Q: The target is a thioesterase domain-containing protein from candidate-phyla bacteria: MKPRAVPTHTTTVKARWGDTDPAGIVFYPRFYEWYDLGTETLFESLGLPWPEMFPREAIVGVPIIESGSTFMAPIRYGDEVNIRSTVVWVKEKTFRMEHEITVGTTLCARGFEVRAWVARPATADERRRATPIPEHISCLLKTPAR

The starting design is an 81-residue minibinder: DDSIERARPVVVEERRGRFVVRVEVSVEYDRRRRILSIRFRLLDVDFDSDYALRGPVRRDVEVELPSRTVLVVIDLGFILR

A model of the two together, with the target as the first chain:
């Protein structure tokens, strides 16, 4: 029996001049924006585009509660950047994304995001709280796209 | 490992009205492998969705390591998507 498959999705972007420092090397906060993009596009590939999902599920979003990155190789202006994003686990109220950034065969960075499912508060004064991920969402996050 | 440089984690706080974000920033540098690692961890926050979606809130923090100074730029609007 094969190990349980998990959702994965690859997003491709091109490193633009605005992404780089004066030496032509991509500025590190851009990697975190690419992780965020990878998460959004993975959700989209599962039939969960965020502009539709957030209001439908009555959530403020899926904010990051922890994120990190290790940078192994630079990315330069004009590089074709592949962002491979994977849902590595889903818990009651949170889930974890892991991302690999490659240019050609070179592994340039690895990142992760731990995100919470956050319901829209009932009143303006109520604190936002992580709330349980609905079963239909949790199932999609555990199952590869068809 | 004596090739791994670490700084004490830095906490960055931003308060605007009821909106409070505290982010713990951790930086490591492996001198031998020339690998930089940056981690952000959201601590205690009072979310207000209107404030969280208004666009970038940038803060800079310099983190001193034995071999270099790392400038960390935090974009709070990005974290709250």
């Amino acid at each position: 029996m094969k190990p349980r498959a998990v959702p994965t999705h690859t997003t491709t972007v091109k490193a633009r001049w605005g992404d780089t420092d004066p030496a032509g090397i991509v500025f590190y906060p851009r990697f975190y924006e690419w992780y965020d993009l990878g998460t959004e596009t993975l959700f989209e590939s599962l039939g969960l585009p965020w502009p539709e999902m957030f209001p439908r599920e009555a959530i403020v979003g899926v904010p990051i509660i922890e994120s990190g990155s290790t940078f192994m190789a630079p990315i330069r202006y004009g590089d074709e950047v592949n962002i491979r994003s994977t849902v590595v686990w889903v818990k009651e109220k949170t889930f974890r994304m892991e991302h690999e950034i490659t240019v050609g065969t070179t592994l340039c960075a690895r990142g992760f995001e731990v995100r919470a499912w956050v319901a829209r508060p009932a009143t303006a004064d109520e604190r936002r709280r992580a709330t349980p991920i609905p079963e239909h969402i949790s199932c999609l996050l555990k199952t590869p796209a068809r | 490992d004596d090739s791994i440089e670490r700084a004490r984690p830095v906490v960055v706080e931003e308060r605007r009205g009821r909106f409070v974000v505290r982010v713990e920033v951790s930086v490591e540098y492996d001198r031998r492998r020339r690998i930089l690692s940056i981690r952000f961890r959201l601590l205690d926050v009072d979310f207000d969705s209107d404030y969280a979606l208004r666009g970038p809130v940038r803060r800079d923090v310099e983190v001193e390591l034995p071999s270099r100074t790392v400038l960390v730029v935090i974009d709070l609007g990005f974290i709250l998507r």

Where do they meet?

A: The binder's fourth strand pairs with the target strand running from Ile65 to Phe71. Its tail lies by the target helix bearing Tyr32, Glu33 and Asp36, and its first helix and preceding loop reach target Arg127 and Arg128. All structures and binding effects here are computed predictions, not measurements. Each trial is compared with the incumbent, the best design so far.

Q: Would D44E with D46W strengthen the binder's grip?

A: No, predicted binding stays roughly where it is. Both binder loop aspartates give up salt bridges to target Arg127. Glu44 finds no lasting partner, while Trp46 lies against that arginine, perhaps compensating. The starting design stays.

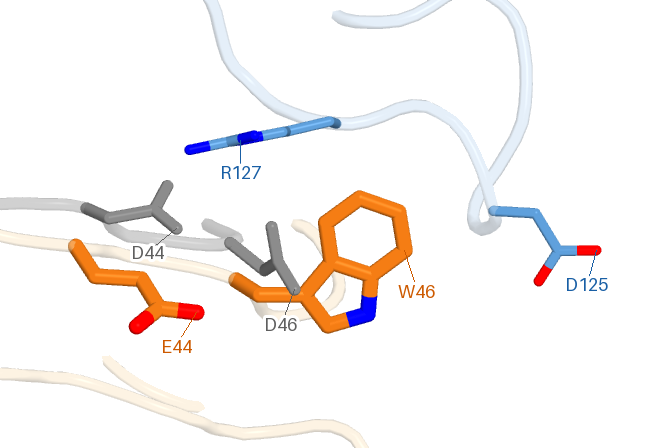
D44E and D46W near target Asp125 and Arg127, with old side chains gray, new ones orange and target residues blue. In every panel, a dashed line is a polar contact in that particular model; some don't hold up in repeat predictions, and the text doesn't count them.

Q: True or false: S37A with F78L would outperform the incumbent.

A: True, the pair is predicted to outperform it, and both carry forward. Binder strand position 37 loses its hydrogen bond to target Thr70. In the tail, Leu78 keeps phenylalanine's contacts with target Glu33 and Asp36 and adds Tyr32, while binder Arg58 gains a salt bridge to Glu33. Leucine may fit the helix better, but this trial cannot separate the mutations.

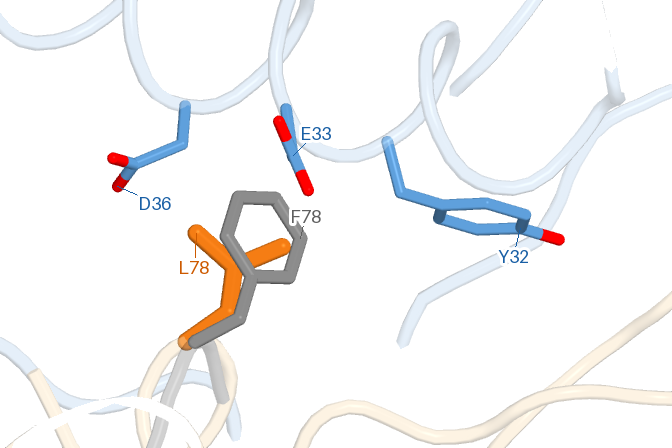
F78L beside target Tyr32, Glu33 and Asp36.

Q: Does F40R with S49P reduce binding?

A: Yes, it reduces predicted binding. Binder Arg40 still touches target Tyr32 and adds a hydrogen bond to Ser67, and Pro49 in the binder's helix meets target Pro121. However, the binder strand loses packing against target Phe71, Met72 and Phe112, which may outweigh those gains.

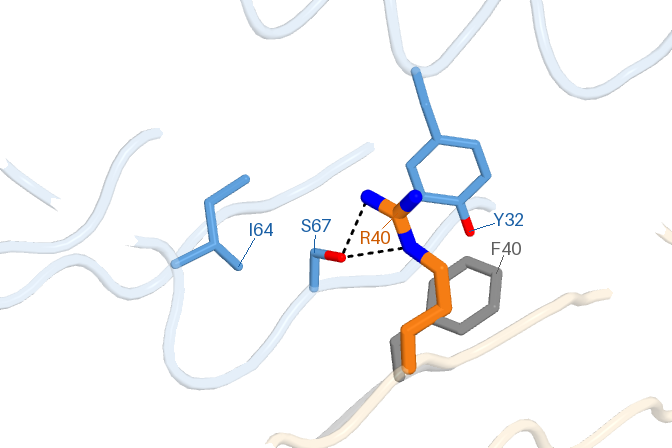
F40R with target Tyr32, Ile64 and Ser67.

Q: Would R39M tighten the grip?

A: No, modelled binding hardly moves. Methionine on the binder strand keeps arginine's packing against target Gly68 and Phe112 but leaves Glu66, suggesting that the positive charge is dispensable.

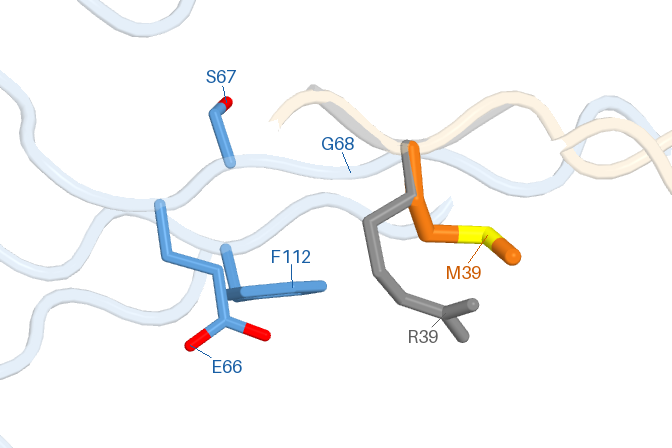
R39M among target Glu66, Ser67, Gly68 and Phe112.

Q: True or false: D48M with D50N would beat the incumbent.

A: False, the prediction is a tie. Both binder helix positions only graze target Arg128, before and after. Binder Phe47 gains contact with target Pro63 and Val118, while binder Arg81 loses target Trp50.

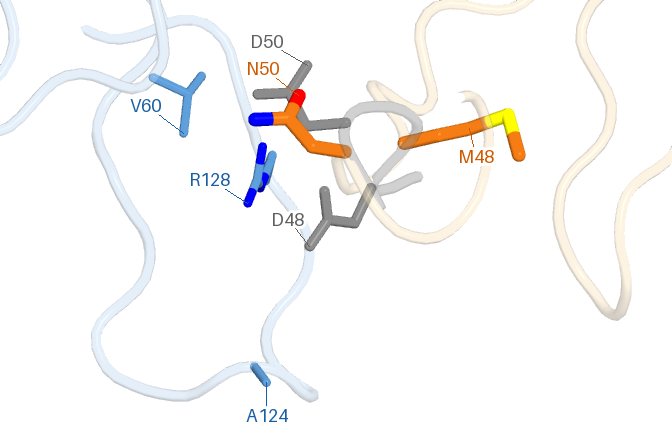
D48M and D50N near target Val60, Ala124 and Arg128.

Q: Does L78V reduce binding?

A: No, binding is expected to hold, and leucine stays. The shorter valine in the binder's tail reaches target Asp36 but no longer Tyr32 or Glu33. A new backbone hydrogen bond between binder Arg81 and target Val62 may offset that.

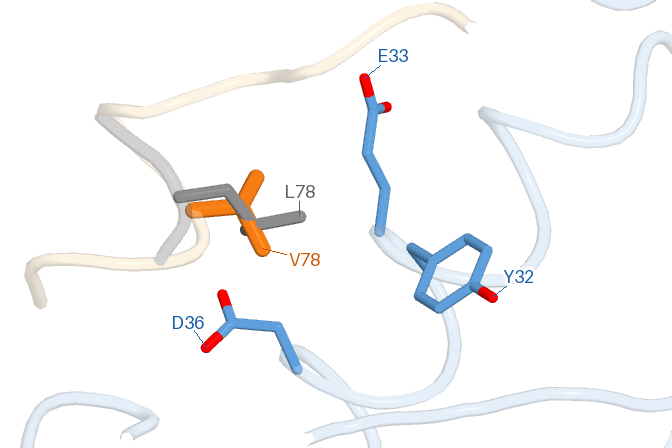
L78V facing target Tyr32, Glu33 and Asp36.

Q: Would F40Q strengthen the grip?

A: Yes, it strengthens predicted binding and joins the incumbent. Binder position 40 keeps its backbone pairing with target Ser67, while its side chain leaves target Tyr32 to touch and hydrogen-bond with that serine. A neutral amide plausibly suits this polar spot better than an aromatic ring.

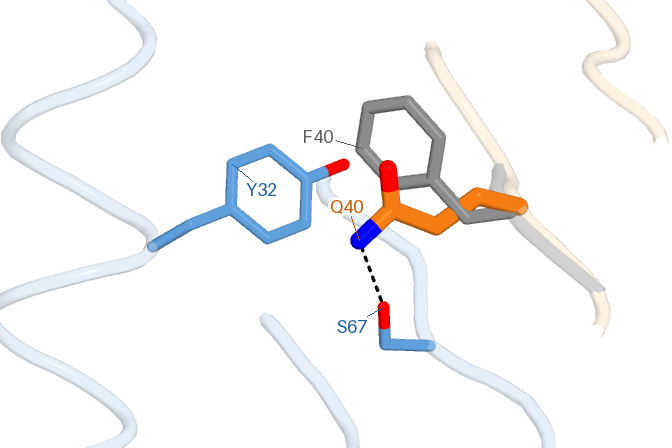
F40Q with target Tyr32 and Ser67.

Q: True or false: D46S would outperform the incumbent.

A: False, the two are predicted to tie. The binder loop loses a salt bridge to target Arg127, and serine makes no stable contact in its place. That charge pair seems to add little, as is common where water competes.

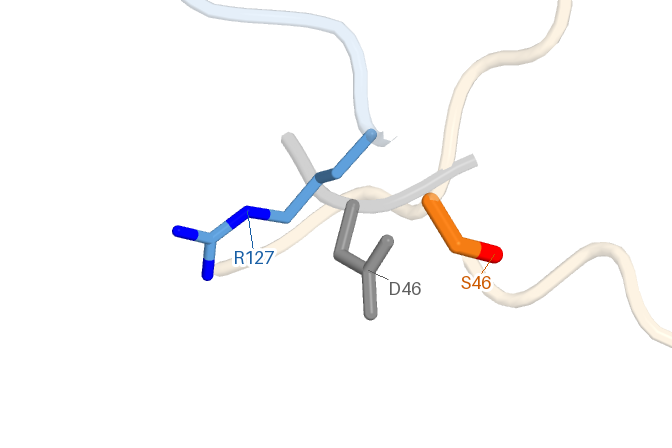
D46S near target Arg127.

Q: Does D50L weaken binding?

A: No, it increases computed binding and is kept. Binder Asp50 only brushes target Arg128, and Leu50 only brushes target Pro63. The larger change is at binder Phe47, which gains packing against target Ile65, Ala116 and Val118. Replacing a charge with a hydrophobic side chain may help the helix settle onto this nonpolar patch.

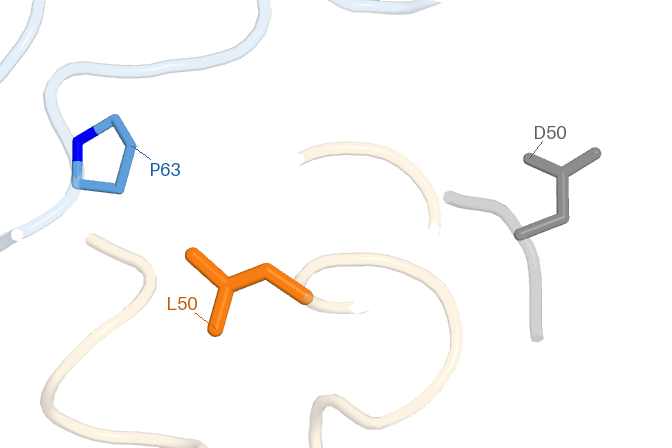
D50L near target Pro63, with the old binder superimposed on the new pose.

Q: Would R39V with L78F strengthen the grip?

A: No, predicted binding is far weaker. In the incumbent, binder Arg39 forms a salt bridge with target Glu66 and rests on Gly68 and Phe112, while Leu78 lies along the target helix. The variant cannot be placed reliably, so its contacts offer no explanation. The starting design accommodates Phe78, which casts suspicion on Val39 or the combination.

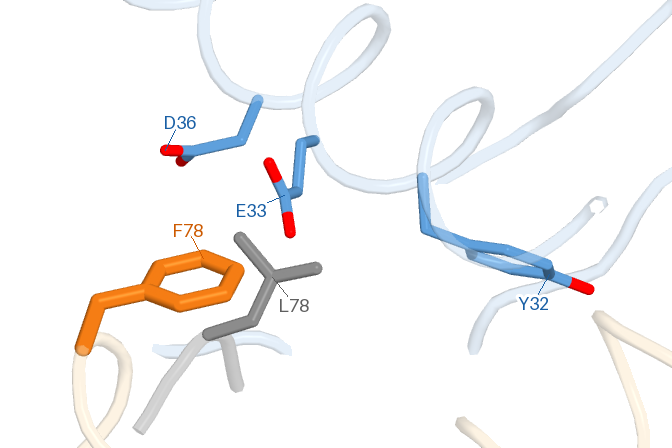
L78F by target Tyr32, Glu33 and Asp36, with the variant superimposed on the earlier design's pose.

Q: True or false: A37S would beat the incumbent.

A: False, they come out level in the predictions, so alanine remains. Serine restores the binder strand's hydrogen bond to target Thr70, which alanine merely skims, without evident benefit. This hints that F78L drives the earlier gain from S37A with F78L.

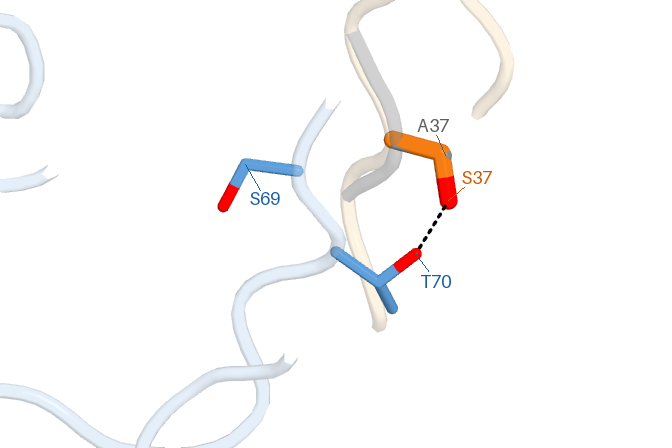
A37S beside target Ser69 and Thr70.

Q: Does Q40R reduce binding?

A: Yes, modelled binding falls. Binder Arg40 keeps the hydrogen bonds to target Ser67 and reaches Tyr32, but binder Leu78 loses that tyrosine. As in the other Arg40 variant, binder Ile35 and Leu36 lose packing against target Met72 and Phe71. The long, charged side chain may disturb the strand's seating, and bonding to Ser67 is apparently not enough.

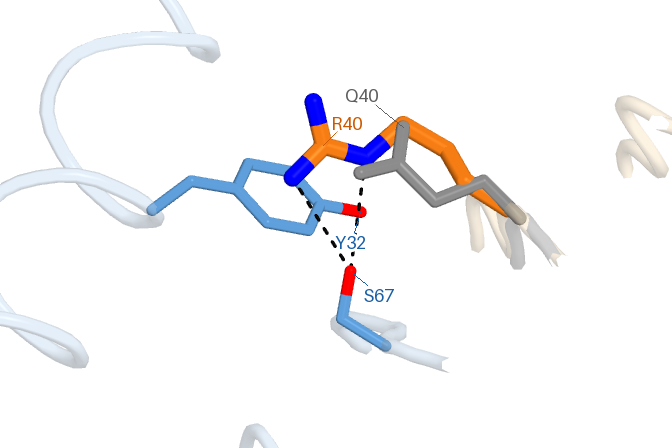
Q40R with target Tyr32 and Ser67.

Q: Would L80A improve the grip?

A: Yes, the predicted grip is stronger, and this variant becomes the incumbent. Either residue in the binder's tail makes only glancing contact with target Pro63. Binder Leu50 now packs against that proline, while binder Arg39 loses target Phe112 and binder Tyr51 loses target Arg128. Less bulk may leave room for the helix, though the contacts do not settle it.

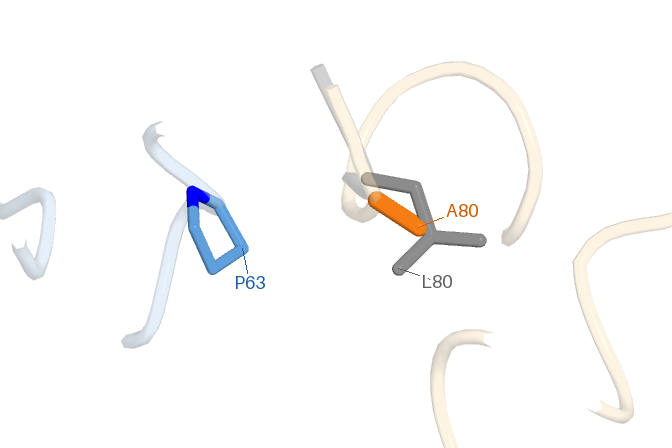
L80A near target Pro63.

Q: True or false: F47W would outperform the incumbent.

A: False, a tie is expected. Tryptophan on the binder helix covers much the same target patch as phenylalanine, keeping Pro63, Ile65, Ala116, Val118, Arg128 and Arg129 but losing Ala130. The smaller ring seems sufficient.

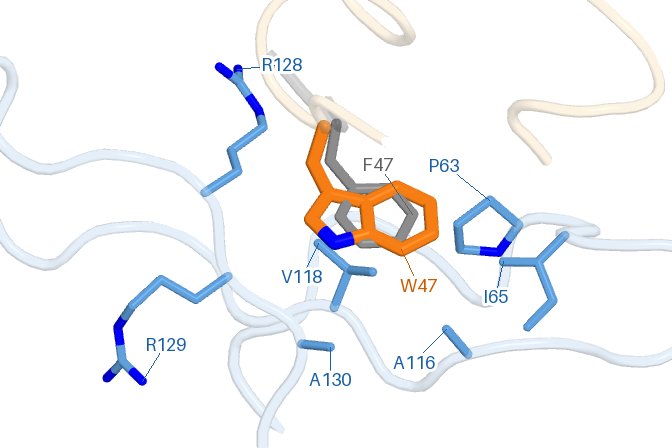
F47W among target Pro63, Ile65, Ala116, Val118, Arg128, Arg129 and Ala130.

Q: Does L42F with L78R reduce binding?

A: Yes, the pair lowers predicted binding. Binder Phe42 retains leucine's backbone bond and packing with target Ile65. Binder Arg78 gains a salt bridge to target Asp36 and still touches Glu33, but leaves Tyr32. Partly burying a charge or crowding the strand could be costly, but neither mutation is tested alone.

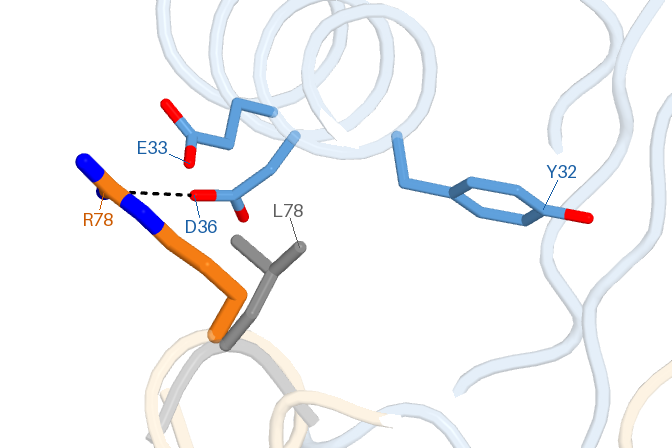
L78R facing target Tyr32, Glu33 and Asp36.

Q: Would R58V strengthen the grip?

A: No, computed binding is about the same. In this incumbent, binder loop residue Arg58 only skims target Pro29, so valine's lack of a lasting contact probably sacrifices little.

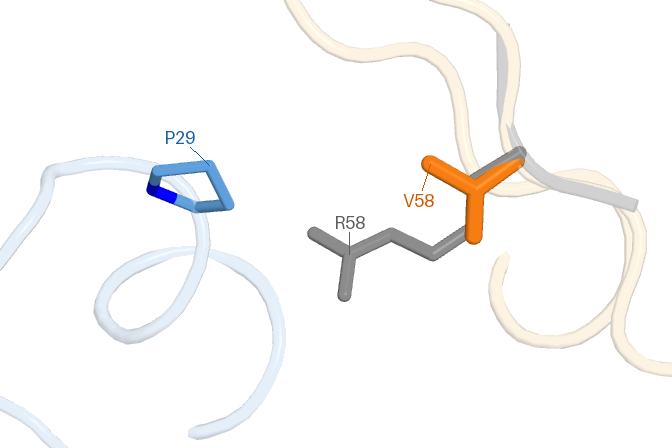
R58V near target Pro29.

Q: True or false: L36M would beat the incumbent.

A: False, the predictions put them level. Both residues on the binder strand pair with the backbone of target Phe71 and pack against it, so either hydrophobic side chain appears to serve.

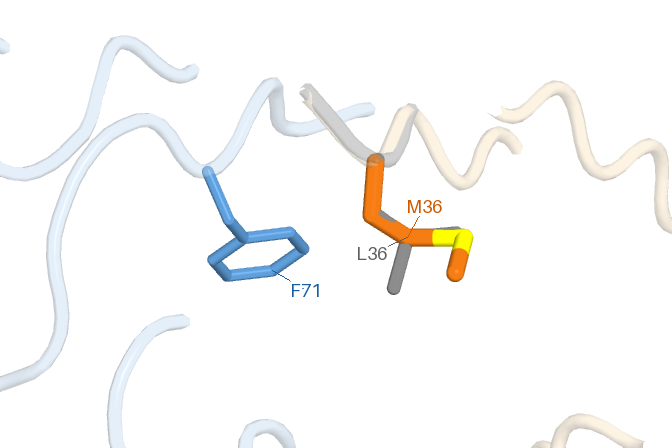
L36M against target Phe71.

Q: Does P56A with V61A reduce binding?

A: No, predicted binding holds. Position 56 lies in a binder loop and position 61 in its fifth strand, and neither consistently touches the target before or after.

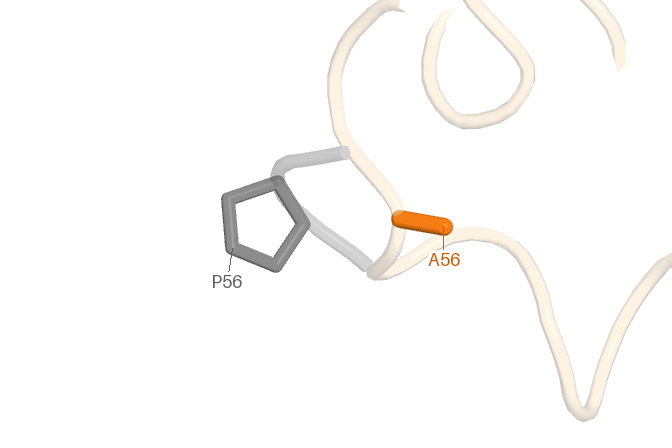
P56A, with the old binder superimposed on the new pose and no target residue close enough to draw.

Q: Would R41K with R81H tighten the grip?

A: No, modelled binding stays about where it is. Binder Lys41 rests against target Glu66 as arginine does. At the binder's tip, His81 gives up salt bridges to target Asp36 and Glu40 and a backbone bond to Val62. It hydrogen-bonds to Asp36 and still packs against Asp36 and Trp50, which may suffice.

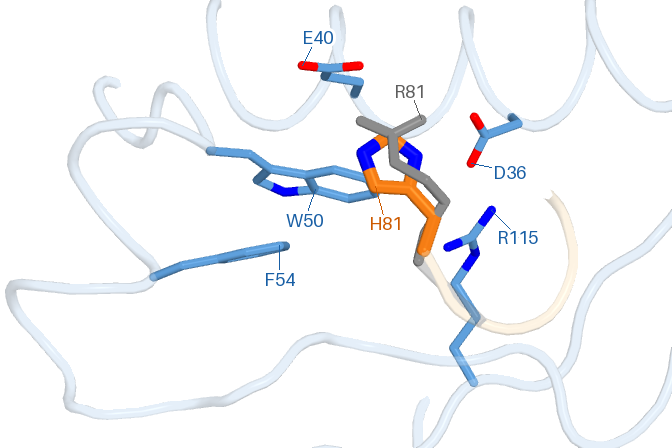
R81H among target Asp36, Glu40, Trp50, Phe54 and Arg115.

Q: Which design comes out best overall?

A: The one carrying S37A, F40Q, D50L, F78L and L80A, which has a confidently modelled interface and is predicted to bind far better than the start: DDSIERARPVVVEERRGRFVVRVEVSVEYDRRRRILAIRQRLLDVDFDSLYALRGPVRRDVEVELPSRTVLVVIDLGLIAR

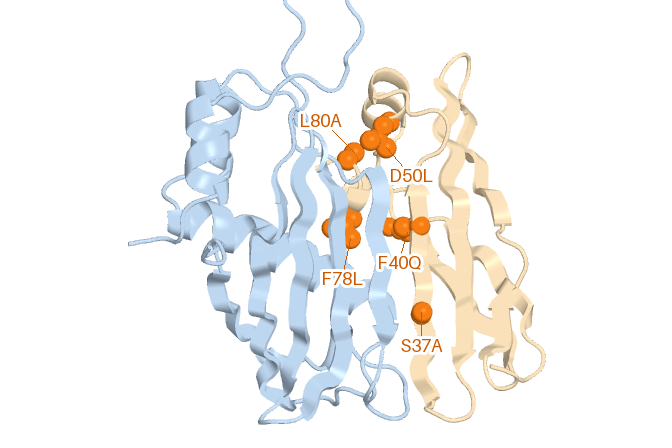
The whole final complex, with the target pale blue, the binder pale orange and side chains that differ from the start as orange spheres.

Q: What does this target want from a binder?

A: The predictions favor a paired strand with hydrophobic packing around it. Binder Leu36, Ile38, Gln40 and Leu42 bond to the backbone of target Phe71, Ser69, Ser67 and Ile65, respectively. Position 36 accepts leucine or methionine, while position 40 does better with neutral, polar glutamine than with phenylalanine or arginine.

In the binder's helix, they favor an aromatic ring at 47 over target Ile65, Ala116 and Val118, supported by leucine at 50 against target Pro63. In its tail, they favor an aliphatic residue at 78 against the target helix and a small one at 80. Salt bridges from binder positions 44, 46 and 81 appear replaceable.

They argue against arginine at binder position 40, against L42F with L78R, and most strongly against R39V with L78F. A new hydrogen bond or salt bridge is best judged alongside whatever packing is lost with it.